# Tuning a minibinder against a bacterial aldehyde-activating protein

The starting design is an 86-residue helical minibinder that rests its first and third helices against a bacterial aldehyde-activating protein. All structures and binding effects here are computed, and only experiments could confirm them.

Target sequence: MSKELAGASGQCLCGTVRFEVNGTISAFHICYCSRCRHSTGSAHASNLFTDPKNICWISGEDSIQRFELASAQSWAKQFCKVCGSGVPYINRAGTRLVIPAGSLNENLQIAPDDRIFCEDRCTWVESIQDSPEFPALPEKI

Starting design: GGLSEEEEEEALEEAKELWEEFKRRYWEAVKSGELSEEDVERLLYLKDKIKEKLEKYPELAQYELRFKVKAEHFEELVEEQRKKSQ

The predicted pose of the binder on its target:
């Protein structure tokens, strides 16, 4: 089944940068490489990929900051310079729009295609599935 | 030499206004799948004016990639519409 976003809205944490995505999603990767971990401050990066033409920046375009890692063959990110949150960016080759999945406002119905660079995955990630679940903050004991 | 601070600010604001109008009209056409003849004419005008601004004012370099992507896609949409109306 093709993966489609129909005018899906997204934003940074503070709401300064807002965007919409319309079109076919070509890939959805969960990446555990060290650069993705350092970039997100989390176990991985969860990224959707699509054609660069498929995004429109609704507001806050002047607050977007791009960073390209000089030591890397092909690594970039964009973020809101007010709050630091990752926002979509065009890769260095210019061929794909990369969308941090968490920057989309709607509950995403698209499942990830794969998990990549798993040899770099932090071992604590294996324990997450065993952790207790709470609908909100845990109750104090 | 270079532009005064006031002249640079005015040029940036004008470019932003052109860009916002282009984005708004362009994106509505993408979502609806339809371009009116009026929209085609206006978007072509805006595209040319934005290109002039990007060429004249290096301070606008941050917009260049985004503009190129949208301009190319808009040109594809116009070509597709013209083929349908033949």
């Amino acid at each position: 089944m093709s993966k489609e976003l129909a005018g899906a809205s997204g934003q940074c944490l503070c709401g300064t940068v807002r965007f919409e995505v319309n079109g076919t999603i070509s890939a959805f990767h969960i990446c555990y490489c060290s650069r993705c971990r350092h970039s997100t401050g989390s176990a991985h990066a969860s990224n959707l990929f699509t054609d660069p033409k498929n995004i429109c920046w609704i507001s806050g375009e002047d607050s977007i900051q791009r960073f390209e890692l000089a030591s890397a063959q092909s690594w970039a990110k964009q973020f809101c310079k007010v709050c630091g949150s990752g926002v979509p960016y065009i890769n260095r080759a210019g061929t794909r729009l990369v969308i941090p999945a968490g920057s989309l406002n709607e509950n995403l119905q698209i499942a990830p295609d794969d998990r990549i660079f798993c040899e770099d995955r932090c071992t604590w990630v294996e324990s997450i599935q065993d952790s207790p679940e709470f609908p909100a903050l845990p109750e104090k004991i | 030499g270079g532009l005064s601070e006031e002249e640079e600010e005015e040029a940036l604001e004008e470019a932003k206004e052109l860009w916002e109008e282009f984005k708004r009209r362009y994106w509505e056409a993408v979502k609806s799948g339809e371009l009116s003849e009026e929209d085609v004419e206006r978007l072509l005008y805006l595209k040319d004016k934005i290109k002039e601004k990007l060429e004249k004012y290096p301070e606008l370099a941050q917009y260049e990639l985004r503009f190129k992507v949208k301009a190319e896609h808009f040109e594809e949409l116009v070509e597709e519409q013209r083929k349908k109306s033949q």

From helix 1, the binder's Trp27 and Lys23 lie over the target's strands around Cys56, while its Lys31 forms a salt bridge with target Glu20. From helix 3, Val69 and His73 meet a short target helix at Lys53, and Leu65 rests on target Ile90. Both helices reach an acidic target loop carrying Glu61 and Asp62. Each mutation is made on the working design, the best one so far.

## 1. W27K + K70I

Binder Trp27 hydrogen-bonds to target Glu20 and covers Asn22, Asn54, Ile55 and Cys56. Binder Lys70 hydrogen-bonds to the target backbone at Lys53 and Ile55.

Together, the mutations are predicted to weaken binding greatly, and they are dropped. The binder cannot be placed reliably. Losing the broad indole ring is a plausible cause, although either mutation could contribute.

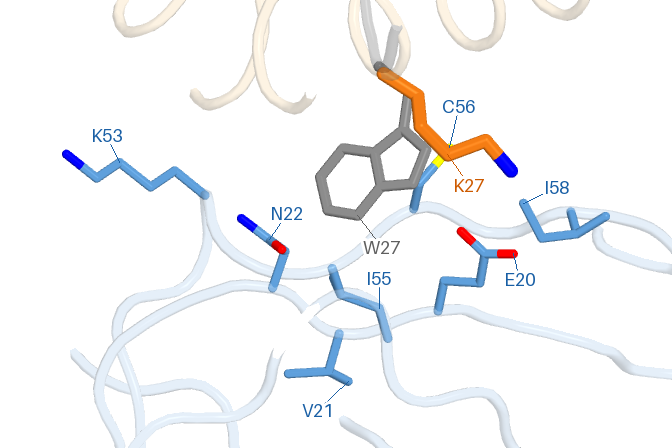
W27K is overlaid on the earlier pose, with the old side chain gray, the new one orange, and target residues including Glu20, Ile55 and Cys56 blue. These views use one predicted model apiece and draw its polar contacts as dashes; only those that persist from model to model count as bonds in the text.

## 2. E20A

The binder's own Glu20, on helix 1, sits near another negative charge, target Glu61.

Alanine is predicted to be tolerated, with no real gain, so the starting design stays. Ala20 makes no lasting target contact. Any repulsion it relieves is probably minor.

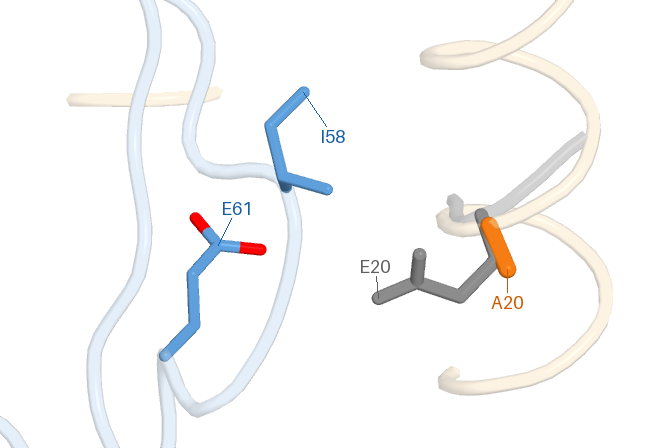
E20A is shown near target Ile58 and Glu61.

## 3. V69W

Binder Val69, on helix 3, nestles against target Pro52 and Lys53.

The tryptophan design is predicted to bind more weakly and is set aside. Trp69 touches target Pro52, Ile90 and Gly94 but leaves Lys53, whose backbone also loses its hydrogen bond from binder Lys70. The bulky ring may nudge the helix out of position.

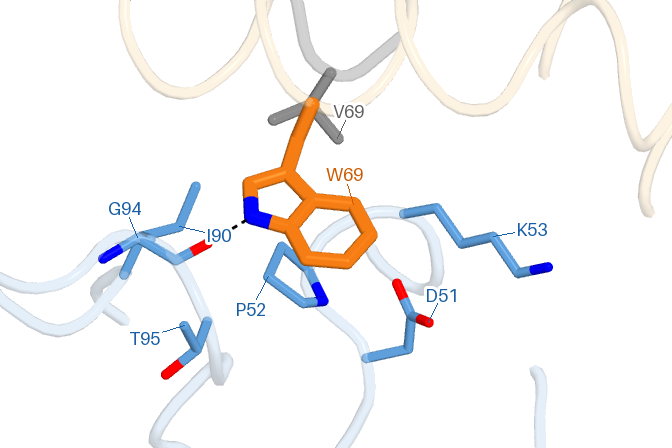
V69W appears among target Pro52, Lys53, Ile90 and Gly94.

## 4. H73I

One turn further along helix 3, binder His73 lies against target Lys53.

The calculation strongly disfavors isoleucine and finds no dependable binding arrangement, so histidine remains. A flat, polar ring may suit the lysine better than a branched hydrocarbon does.

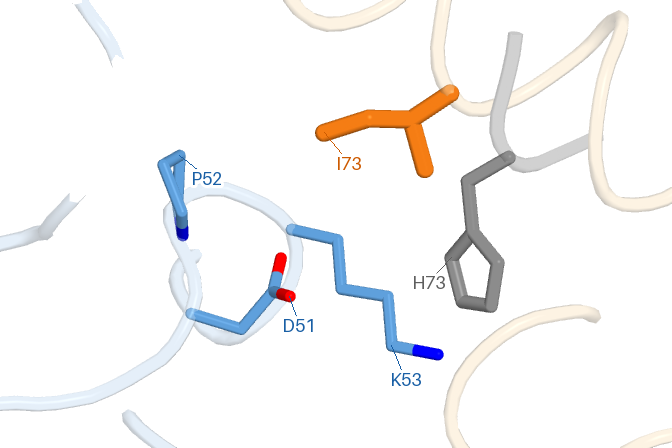
H73I is drawn with target Asp51, Pro52 and Lys53.

## 5. K70Q

Binder Lys70, on helix 3, donates hydrogen bonds to the backbone of target Lys53 and Ile55.

Glutamine is predicted to strengthen binding greatly, and K70Q enters the working design. Gln70 keeps only the bond to Ile55, so the contacts alone do not explain the gain. A neutral amide may be easier to bury than a positive charge, especially near target Lys53.

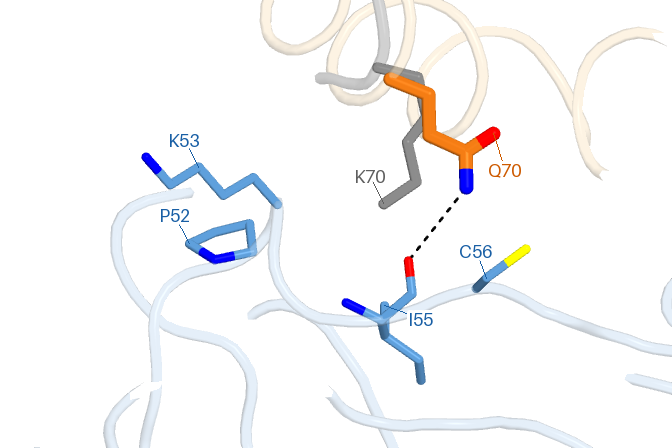
K70Q is shown beside target Lys53, Ile55 and Cys56.

## 6. K23H

Binder Lys23, on helix 1, lies across target Cys56, hydrogen-bonds to the backbone of Trp57 and forms a salt bridge with Glu61.

Histidine is predicted to be very damaging and is not kept. No trustworthy pose emerges. Shorter and mostly uncharged, histidine probably cannot serve both polar partners.

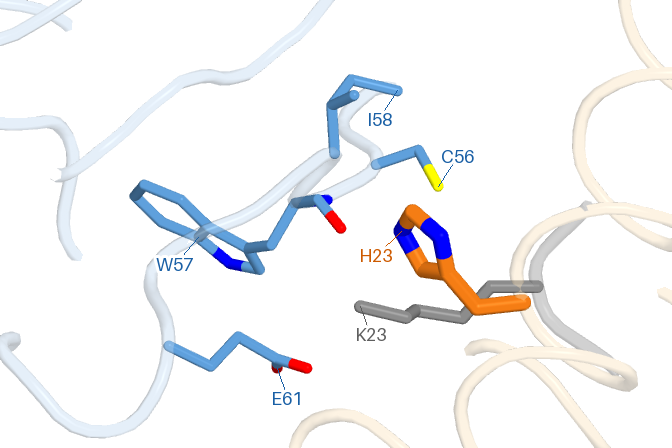
K23H is overlaid on the earlier pose beside target Cys56, Trp57 and Glu61.

## 7. K16Q + Y63R

Binder Lys16, on helix 1, forms a salt bridge with target Asp62. Binder Tyr63, on helix 3, hydrogen-bonds to that aspartate and leans on target Glu61.

This design is inferior by the score, and neither mutation is retained. Arg63 takes over the salt bridge to Asp62, which Gln16 only grazes. Moving the charge may not repay the loss of tyrosine's contacts, but the two effects cannot be separated.

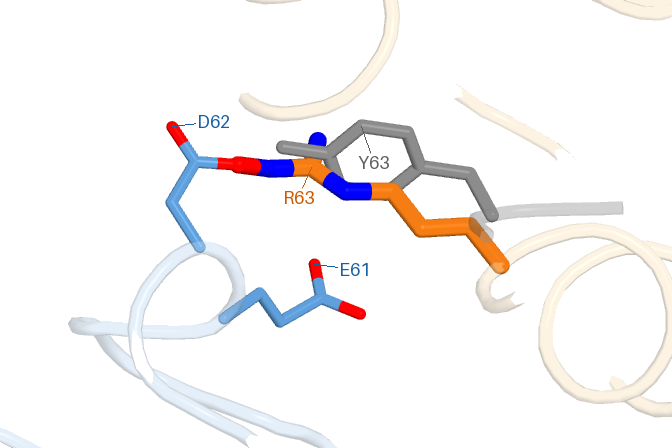
Y63R appears with target Glu61 and Asp62.

## 8. V69I

Binder Val69 still sits against target Pro52 and Lys53.

With isoleucine, the binder is predicted to bind more tightly, so V69I joins K70Q in the working design. Ile69 touches the same residues. Its extra carbon probably fills the space more snugly without the disruption seen with tryptophan.

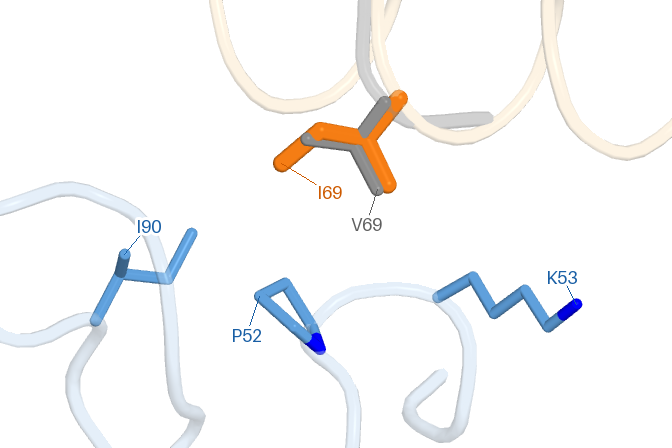
V69I is drawn with target Pro52, Lys53 and Ile90.

## 9. Q70L + H73Y

In the current working design, binder Gln70 only brushes target Ile55 and Cys56, while binder His73 rests on target Lys53.

The pair is predicted to weaken binding sharply and is discarded. The pose is too uncertain to assign contacts. Leucine cannot hydrogen-bond through its side chain and tyrosine may be too large, but neither can be blamed individually.

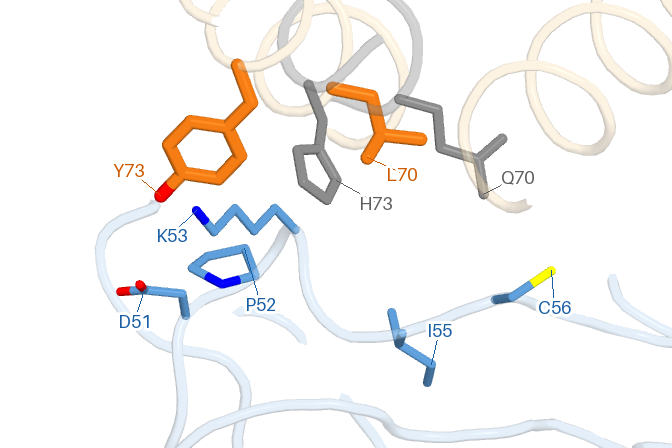
Q70L + H73Y is shown near target Lys53, Ile55 and Cys56.

## 10. K23F

Binder Lys23 spans target Cys56, the Trp57 backbone and Glu61.

Phenylalanine is heavily disfavored by the calculation, and lysine stays. No reliable complex is found. A nonpolar ring might cover Cys56, but it offers neither a charge nor a hydrogen-bond donor.

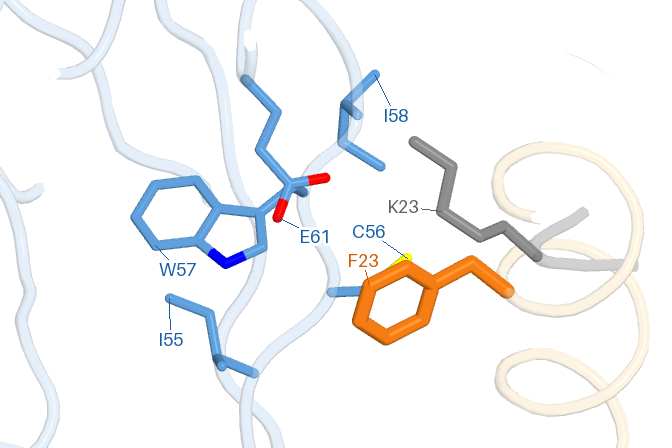
K23F appears beside target Cys56, Trp57 and Glu61.

## 11. W19A + W27H

On helix 1, binder Trp19 presses against target Glu61 and hydrogen-bonds to it. Binder Trp27 bonds to target Glu20 and covers Val21, Asn22 and Asn54 through Cys56.

This design is predicted to bind far more weakly and is abandoned. Its placement on the target is unresolved. Both mutations remove considerable packing surface, and either could account for the loss.

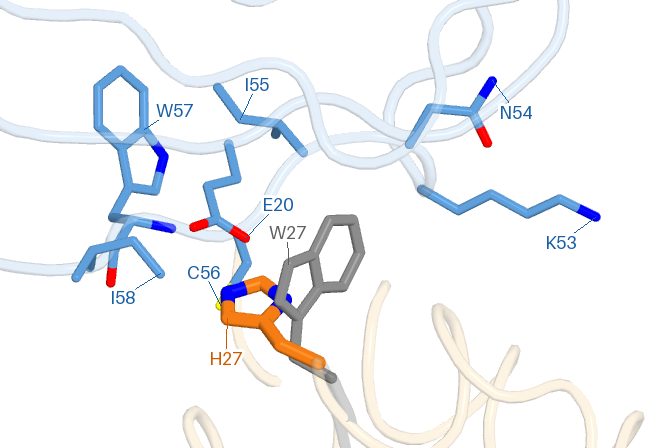
W27H is overlaid on the earlier pose near target Glu20, Asn54, Ile55 and Cys56.

## 12. W27Y

Binder Trp27 bridges two target segments, Glu20 through Asn22 and Asn54 through Cys56.

Tyrosine is far inferior by the score and gives no credible pose, so tryptophan remains. Tyrosine is also an aromatic hydrogen-bond donor, which suggests that this patch needs the indole's particular size and geometry.

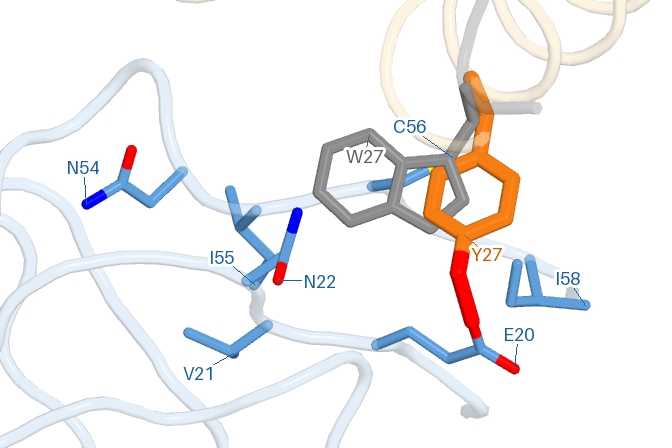
W27Y is drawn among target Glu20, Val21, Asn22 and Cys56.

## 13. I50V

Binder Ile50 lies on helix 2 and has no consistent contact with the target.

Valine leaves predicted binding essentially unchanged and is not adopted. It does not engage the target either, so trimming a carbon here probably matters little to the interface.

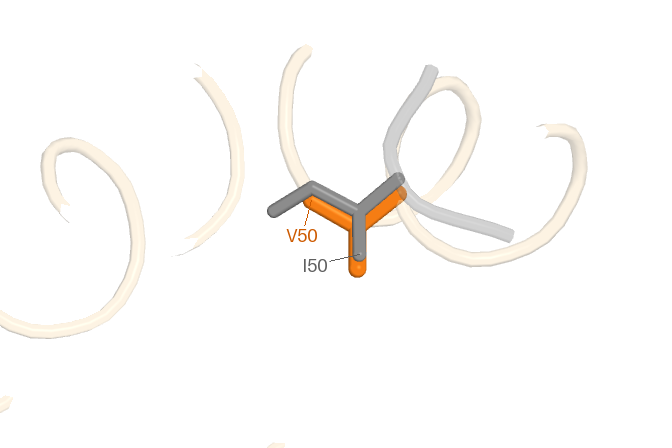
I50V is shown with no target residue close enough to draw.

## 14. H73D

Binder His73 touches target Lys53, which in the working design also forms a salt bridge with binder Glu76.

Aspartate is predicted to weaken binding and is left out. Asp73 gains a salt bridge to Lys53, but Glu76 loses its own. The binder apparently trades one ion pair for another while giving up the ring's packing.

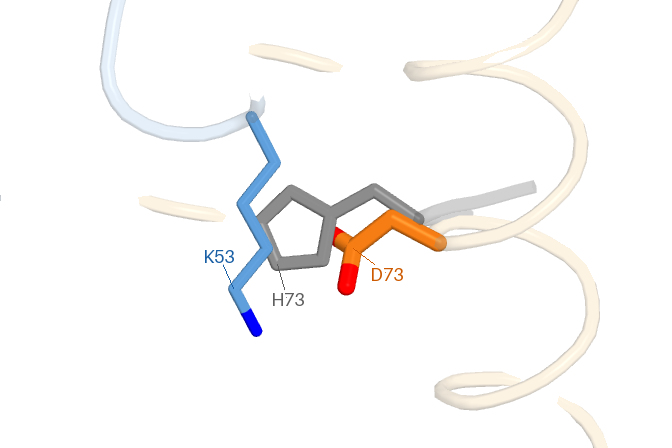
H73D appears next to target Lys53.

## 15. W19Y + R66N

Binder Trp19 and Arg66 both lie against target Glu61, the first adding a hydrogen bond and the second, from helix 3, a salt bridge. Arg66 also touches target Trp57.

The combination is predicted to be advantageous, and both mutations enter the working design. Tyr19 preserves the packing and hydrogen bond. Asn66 hydrogen-bonds to Glu61, giving up the salt bridge and the Trp57 contact. Smaller donors may crowd the glutamate less, though neither mutation can be credited alone.

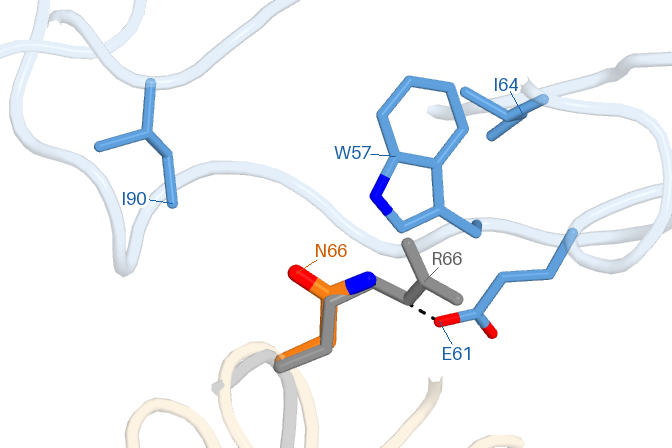
R66N is drawn with target Trp57, Glu61, Ile64 and Ile90.

## 16. K23S

Binder Lys23 retains its contacts with target Cys56, the Trp57 backbone and Glu61.

Serine is disfavored by the calculation, leaving the working design unchanged. Ser23 only skims Cys56, and binder Glu76 loses its salt bridge to target Lys53. Serine is probably too short to reach lysine's polar partners, though it may fit more easily than the rings tried here.

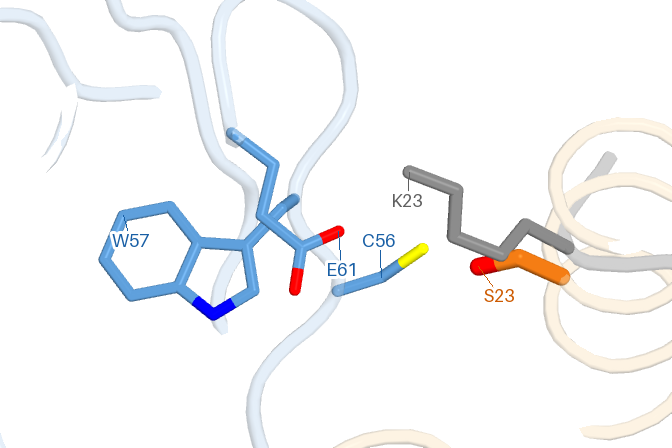
K23S is shown near target Cys56, Trp57 and Glu61.

## What this target wants from a binder

The best design carries W19Y + R66N + V69I + K70Q and is predicted to bind much more tightly than the starting design, with a confidently modelled interface.

Final design: GGLSEEEEEEALEEAKELYEEFKRRYWEAVKSGELSEEDVERLLYLKDKIKEKLEKYPELAQYELNFKIQAEHFEELVEEQRKKSQ

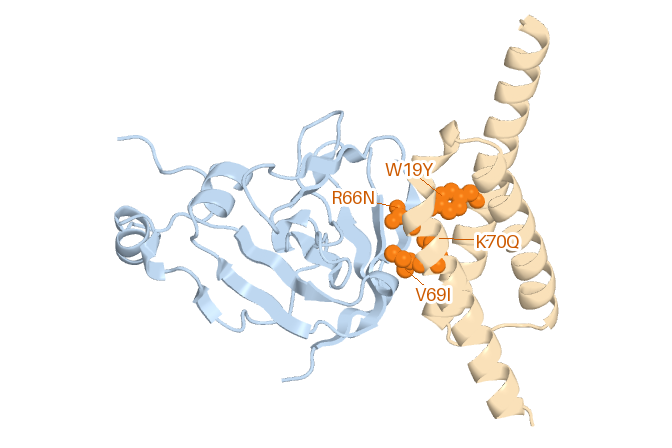
The final complex shows the target in pale blue and the binder in pale orange, with mutated side chains as orange spheres.

The predictions favor two anchors on binder helix 1: tryptophan at 27, spread over the target's strands, and lysine at 23, long and charged enough to link the target's Trp57 backbone with Glu61. Binder Lys31 also pairs with target Glu20, but its contribution is untested.

On binder helix 3, they favor a medium-sized hydrophobic side chain at 69 and histidine at 73, both against target Lys53, which also pairs with binder Glu76. Neutral glutamine is preferred to lysine at 70, although it is not a prominent contact in the final model. Around the target's acidic loop, the favored design presents neutral hydrogen-bond donors: Tyr19, Tyr63 and Asn66.

The calculations argue against shrinking binder Trp27, putting a ring or a short side chain at 23, overfilling 69, or replacing His73 with isoleucine or aspartate. A new salt bridge also deserves caution when it merely replaces an existing one and costs packing.